Minibinder variants against a cohesin domain

A leucine lies exposed on a β-sheet of the target, the cohesin domain of cellulosomal-scaffolding protein A from Acetivibrio thermocellus, with small nonpolar side chains and aspartates around it. An 84-residue minibinder is modelled against this face. All structures and effects on binding here are computed, and none is measured.

Target sequence: ATMTVEIGKVTAAVGSKVEIPITLKGVPSKGMANCDFVLGYDPNVLEVTEVKPGSIIKDPDPSKSFDSAIYPDRKMIVFLFAEDSGRGTYAITQDGVFATIVATVKSAAAAPITLLEVGAFADNDLVEISTTFVAGGVNLGSSVPTTQPNVPSD

Starting binder: MESLRVIFEVPKSLSEEEILEKIKDIIKEEFEDLNVDFDIEDDGVYFIRTKDDDGNDYYFVISIKYDDDEESDYYTVFIRVMRI

This is the structural model for those sequences.
Amino acid sequence: ATMTVEIGKVTAAVGSKVEIPITLKGVPSKGMANCDFVLGYDPNVLEVTEVKPGSIIKDPDPSKSFDSAIYPDRKMIVFLFAEDSGRGTYAITQDGVFATIVATVKSAAAAPITLLEVGAFADNDLVEISTTFVAGGVNLGSSVPTTQPNVPSD
Amino acid sequence: MESLRVIFEVPKSLSEEEILEKIKDIIKEEFEDLNVDFDIEDDGVYFIRTKDDDGNDYYFVISIKYDDDEESDYYTVFIRVMRI
């Protein structure tokens, strides 16, 4: 079975603070015990200020199982998760929000948030989970019929 | 971005010092200029942000899974290191 990582799609005015959820769908019955991945974004369009752990993280102190880092000079956000009990107790076992990106919109341009790199997603037996990413971002639904969505940073 | 992602097992017979040395050796093999300094005290996950002498940023997760299963002779270690 394939798990989906869905990057949220948000529309907001320049100057607005937005929250972009990263949602897991199809979490296997054995759970998801660790993962790491890197998302790309344009810091000229989005000022990313915080990444919050999601509600599906079971650790009573989510910071012990989840961490994230924002690198605007590299145009990327790194996500790390490893369940901290050592016995799989805190593995993610249900669909929902894995993390929330908090940003301020700096420009009206489309701001895609896309997968740059994935290490792996692994279940409680440390077997790799087949995973698909669905890109998202901010203000992707411009009113212009888009024939070149690939020029967000010109 | 240069990175390392490793999952491996260590015998439960190893001391904390021996486990720590194996972790450091693996990291140093890929990133010779990086000095990783932490203590192993219990089960857990360690998120580390550090710099080498040239000012390059590094971001680590180290997870040591101390399996209570009586049938297992091994602990499982997960390491992810990224040079930003």

At the start, binder Phe47, Tyr59, Val61 and Met82 surround that leucine, target Leu80, while binder arginines pair with target Asp36 and Asp67. Each trial mutates the reference, meaning the best design so far, and is compared with it.

Trial 1 is F47I+V61Y+K65Q, and predicted binding is far weaker than for the reference. Binder Phe47 on strand 2 and Val61 on strand 3 normally touch target Leu80, and binder Lys65 hydrogen-bonds to the backbone of target Asn124. The variant cannot be placed reliably, so its contacts are unknown, and no single mutation can be blamed.

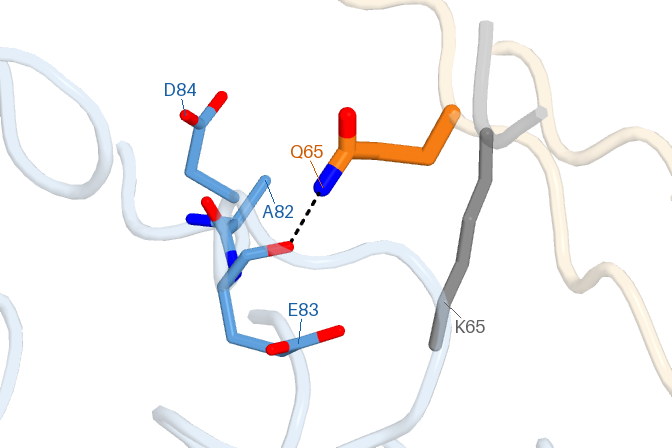
K65Q with the old binder laid onto the new pose, showing the old side chain in gray, the new in orange and target Ala82, Glu83 and Asp84 in blue. These views use one predicted model apiece and draw its polar contacts as dashes; the discussion ignores those that don't recur across predictions.

Trial 2, R49V+F78R+R83E, is predicted to give a far poorer binder. It removes the salt bridge from binder Arg49 to target Asp67. On the binder's strand 4, Phe78 only grazes the target in the reference, and Arg83 has no lasting contact. The lost bridge may matter, but there is no dependable pose to check.

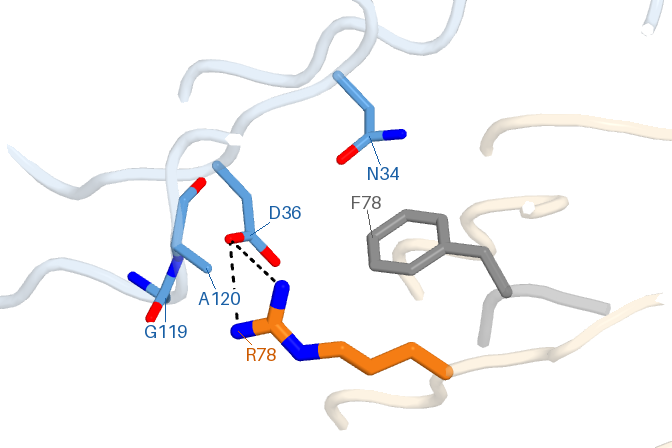
F78R near target Asn34, Asp36, Gly119 and Ala120.

In trial 3, introducing V45R+K65D lowers predicted affinity. Binder Val45, on strand 2, rests against target Ala82 and Asp84. Arginine adds a salt bridge to target Glu83 but loses the backbone hydrogen bond to Asp84, while binder Asp65 gives up the lysine's bond to target Asn124. The new charge pair apparently fails to compensate.

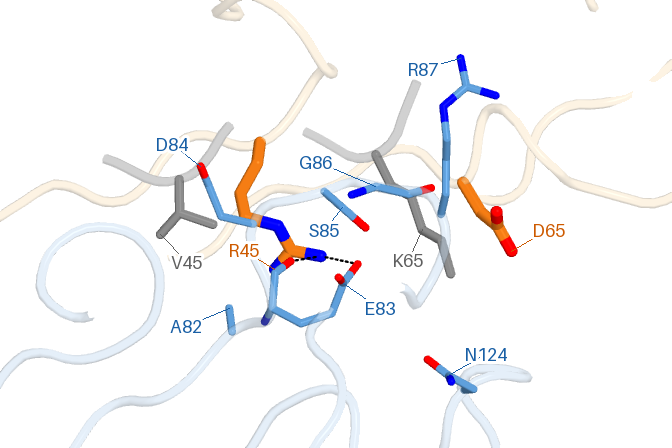
V45R+K65D beside target Ala82 through Arg87 and Asn124.

For trial 4, modelling suggests that R49F brings a large gain in affinity. Binder Arg49, on strand 2, bonds to target Asp67 and the Ser68 backbone. Phenylalanine instead lies across target Asp67, Ser68, Ala69, Val78 and Leu80. Covering this partly nonpolar patch with a flat ring probably outweighs the polar bonds lost, including that from binder Tyr59 to target Asp67. R49F is carried forward.

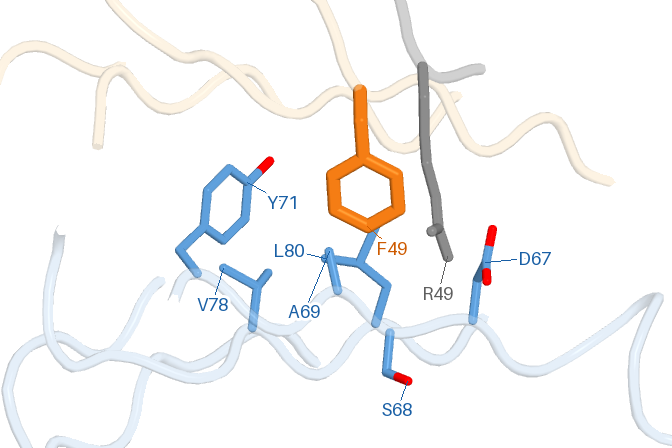
R49F with target Asp67, Ser68, Ala69, Val78 and Leu80.

Trial 5 sets V45R alone against the new reference, and its computed binding is judged worse. The arginine reaches target Lys64 and forms a salt bridge with target Asp84, but the valine's backbone hydrogen bond to Asp84 again disappears. A compact side chain seems to sit better against this target loop.

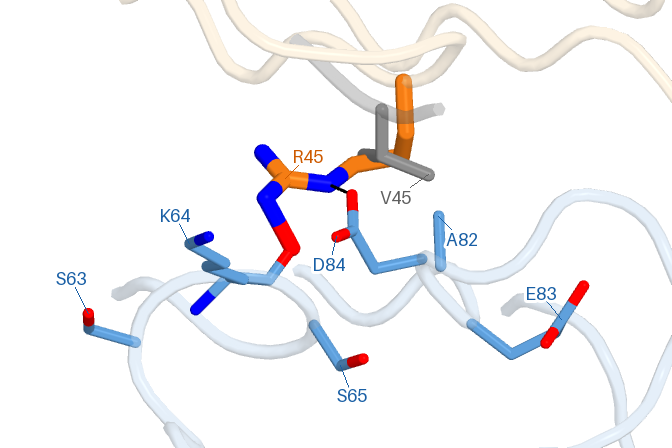
V45R among target Lys64, Ala82 and Asp84.

In trial 6, predicted binding for R80N seems level with the reference. On the binder's strand 4, a salt bridge to target Asp36 becomes a hydrogen bond. Binder Arg5 picks up a salt bridge to the same aspartate, which may offset the change. The reference keeps its arginine.

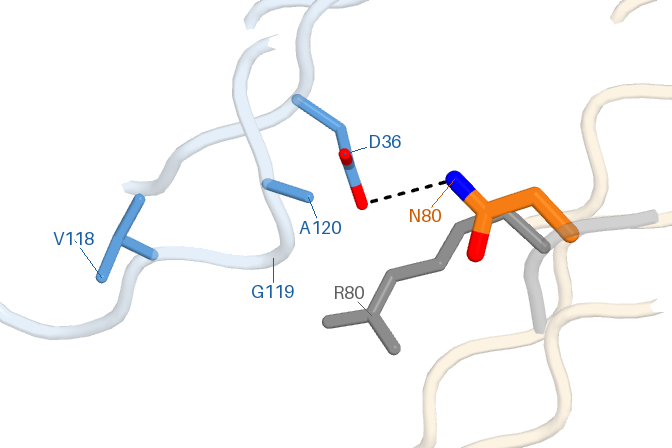
R80N near target Asp36 and Gly119.

Trial 7, F78L, is predicted to be on par with the reference and is not kept. Binder Phe78 now leans on target Asn34, which the smaller leucine hardly reaches. The ring's contact appears to contribute little.

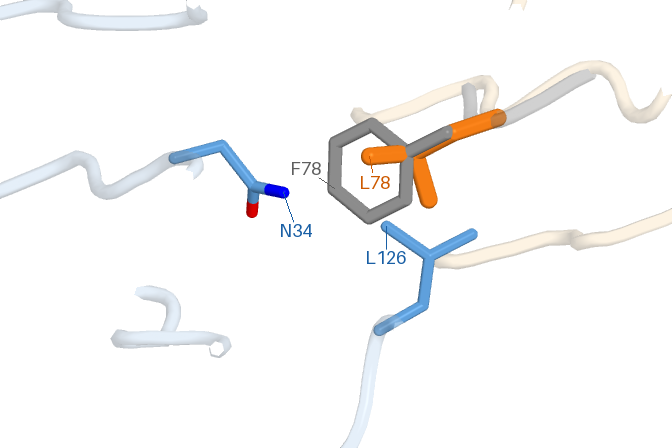
F78L with target Asn34 and Leu126.

In trial 8, introducing D57K sharply lowers predicted affinity. Binder Asp57, on strand 3, touches target Tyr71 and pairs with target Arg74. Lysine would turn that attraction into repulsion, a plausible cause, although the variant's placement is too uncertain to confirm it.

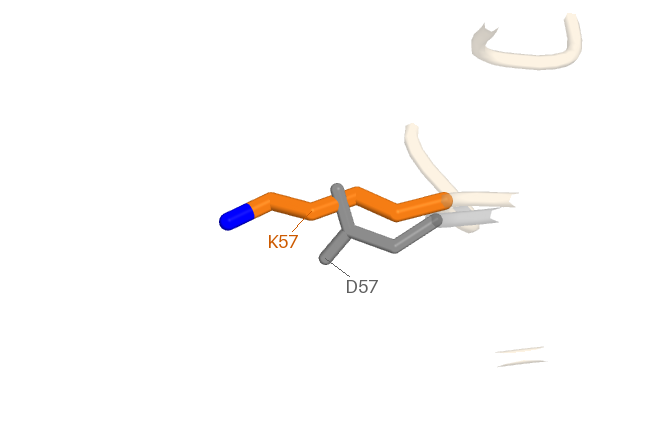
D57K, with the old binder laid onto the new pose and no target residue near enough to draw.

For trial 9, modelling suggests that with D43R+Y66F the binder retains its affinity. Both positions are in loops. Unlike the aspartate, binder Arg43 engages the target, bonding to the backbone of Ser63 and Lys64. Binder Phe66 preserves the backbone bond to target Gly86 and adds contact with Arg87. Some packing is lost elsewhere, and neither mutation is kept.

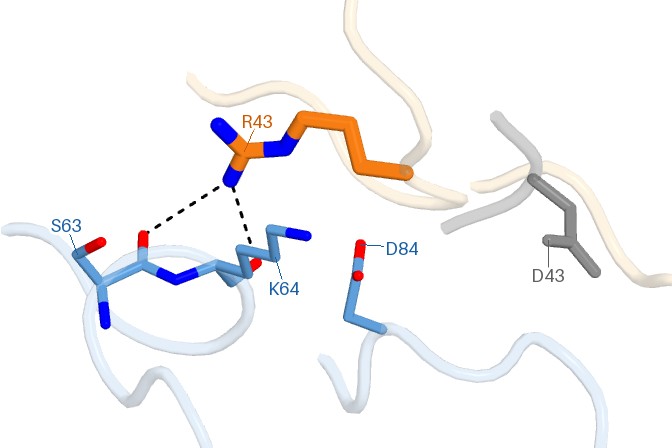
D43R near target Ser63, Lys64 and Asp84, with the old binder laid onto the new pose.

Trial 10 compares Y66N+T76F with the reference, and computed binding is judged probably worse. Binder Asn66 holds the backbone bond to target Gly86 and touches Arg87. On strand 4, binder Thr76 brushes target Leu126, whereas phenylalanine finds no stable partner. These small changes do not clearly explain the result.

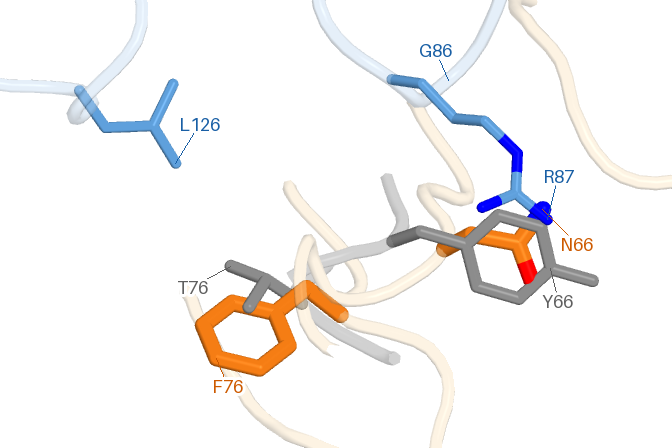
Y66N+T76F with target Gly86, Arg87 and Leu126.

In trial 11, predicted binding for M1D+K65T is far below the reference. The binder's terminal Met1 touches target Glu117, while aspartate lies against target Ala120, near the like charge of Glu128. Binder Thr65 still meets target Gly86 but lacks the lysine's hydrogen bond to Asn124. Repulsion and the missing bond may both contribute.

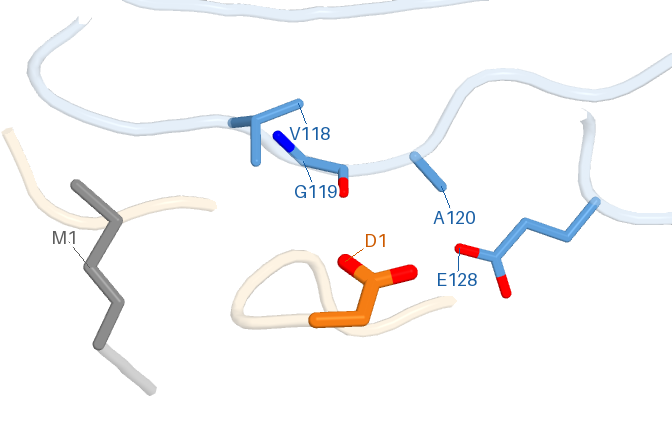
M1D near target Ala120 and Glu128, with the old binder laid onto the new pose.

Trial 12, M1H, is expected to bind about as well as the reference, which stays unchanged. Histidine rests on target Glu117 as methionine does, suggesting that the binder's terminus has no particular need for methionine.

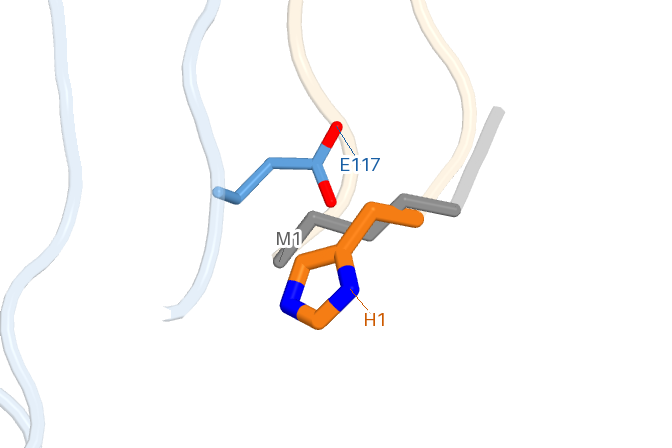
M1H beside target Glu117.

In trial 13, introducing D43R+F60V+Y66D raises predicted affinity. Binder Arg43 again bonds to the backbone of target Ser63 and Lys64, and F60V, on strand 3, removes only a faint contact with target Leu80. Binder Asp66 keeps the backbone bond to target Gly86 and adds a salt bridge to Arg87. That bridge, absent in trial 9, is a reasonable explanation, but no variant isolates it. All three mutations are carried forward.

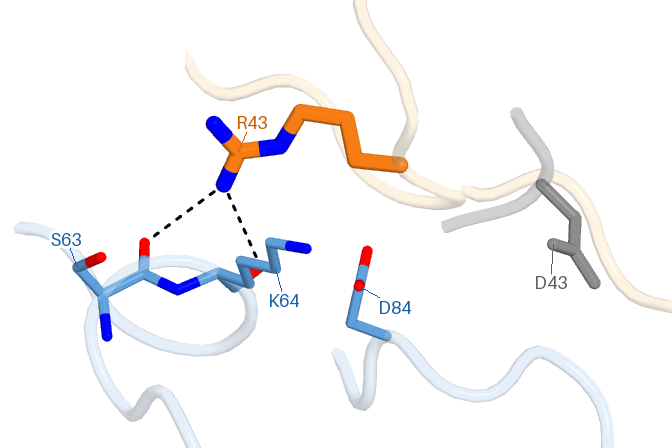
D43R with target Ser63, Lys64 and Asp84, the old binder overlaid on the new pose.

For trial 14, modelling suggests that R5E+F49S+V81I costs a great deal of affinity. Binder Ser49 loses the ring's whole footprint, and Glu5, replacing a loosely engaged arginine on strand 1, brings negative charge near target Asp36. Binder position 81 has no regular contact before or after. The pose shifts, plausibly through both lost packing and repulsion.

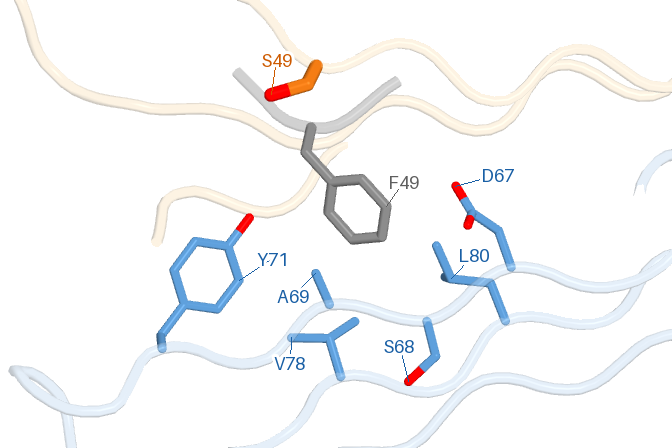
F49S with target Asp67, Ala69, Val78 and Leu80.

Trial 15 sets M1K+F49K against the reference, and computed binding is judged far worse. Binder position 1 loses only a marginal contact. Binder Lys49 skims target Asp67 through Ala69 and no longer covers Val78 or Leu80. Loss of the ring is the likelier cause, consistent with trial 4.

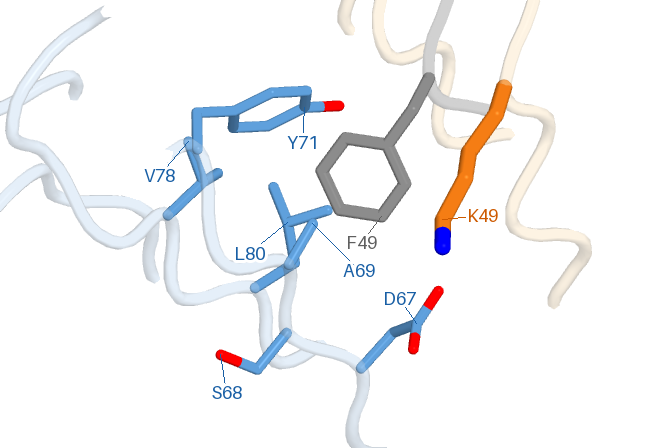
F49K with target Asp67, Ser68, Ala69, Val78 and Leu80.

In trial 16, predicted binding for V45N+Y59R is far weaker than for the reference. Binder Asn45 loses the valine's close fit to target Ala82 and Asp84. On strand 3, binder Tyr59 hydrogen-bonds to target Asp36 while covering Val78 and Leu80. Arginine forms salt bridges with target Asp36 and Glu117 but leaves Val78. Added charge pairs seem a poor trade for this packing.

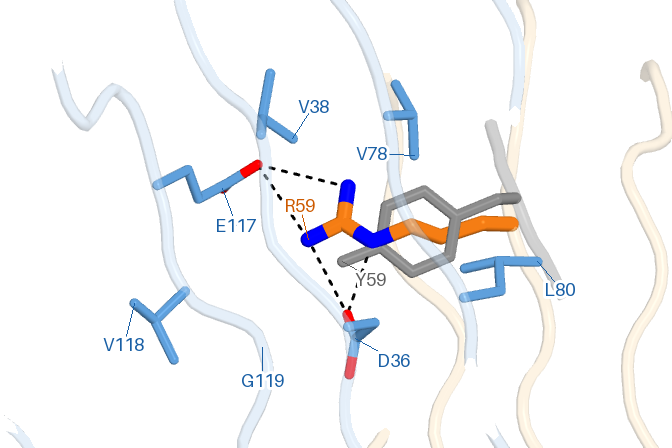
Y59R among target Asp36, Val78, Leu80 and Glu117.

Trial 17, F78N, is predicted to match the reference and is not kept. Asparagine makes only glancing contact with target Asn34 and Leu126. As in trial 7, the binder's ring against Asn34 appears dispensable, even when its replacement is polar.

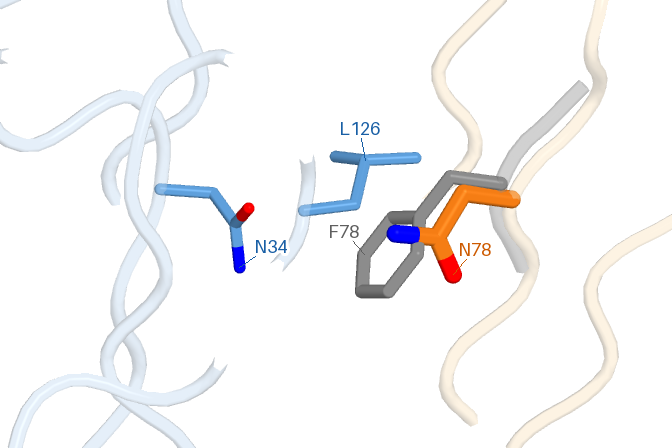
F78N near target Asn34 and Leu126.

In trial 18, introducing V61L+F78L slightly raises predicted affinity. Binder Leu61 touches target Ala82, whereas valine touches Leu80, and binder Leu78 maintains the contact with target Asn34. F78L alone is neutral on an earlier reference, so the longer side chain at binder position 61 may supply the gain, though it is not tested alone. Both mutations are kept.

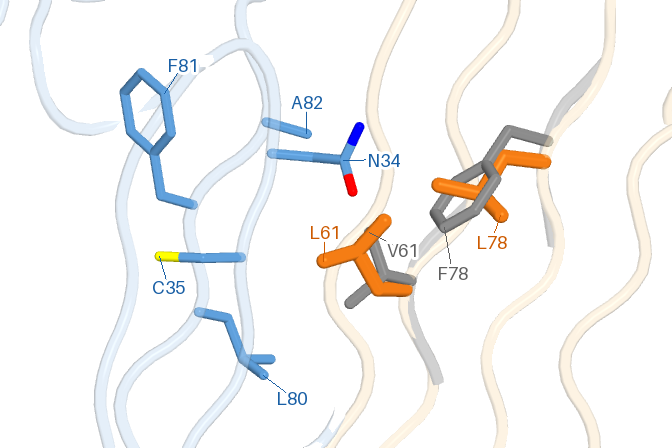
V61L+F78L with target Asn34, Leu80 and Ala82.

The best design overall is the trial 18 variant, carrying D43R+R49F+F60V+V61L+Y66D+F78L. It is predicted to bind far better than the start, and its interface is modelled with confidence.

Final binder: MESLRVIFEVPKSLSEEEILEKIKDIIKEEFEDLNVDFDIEDRGVYFIFTKDDDGNDYYVLISIKDDDDEESDYYTVLIRVMRI

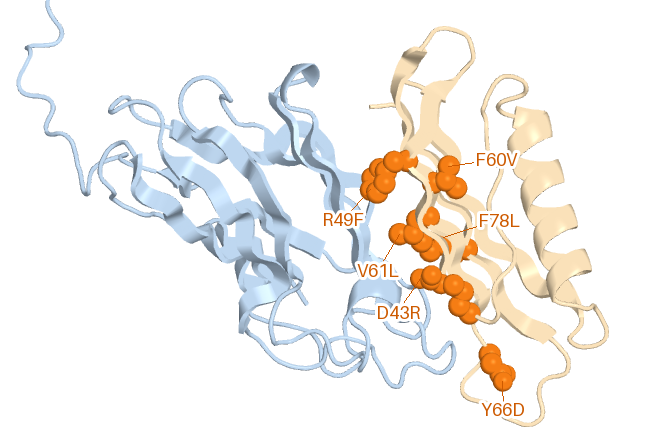
The whole final complex, with the target pale blue, the binder pale orange and side chains that differ from the start as orange spheres.

The predictions favor an aromatic and aliphatic centre over target Ala69, Val78, Leu80 and Ala82. Binder Phe49 has the clearest support, outperforming arginine in a direct comparison. Binder Phe47, Tyr59 and Leu61 fill out this surface, though their evidence comes from combined mutations. A compact valine suits binder position 45, where the backbone bonds to target Asp84.

Around that centre, the predictions favor complementary charges: binder Asp57 against target Arg74 and, less certainly, binder Asp66 against target Arg87 and binder Lys65 against target Glu83. The binder has more freedom at position 78, which accepts phenylalanine, leucine or asparagine, and at position 80, where arginine or asparagine can engage target Asp36. The changes to avoid are small or charged residues at binder position 49, arginine at 45, lysine at 57 and, probably, acidic side chains near target Asp36 or Glu128. In these models, an extra salt bridge does not make up for losing close packing or a backbone hydrogen bond.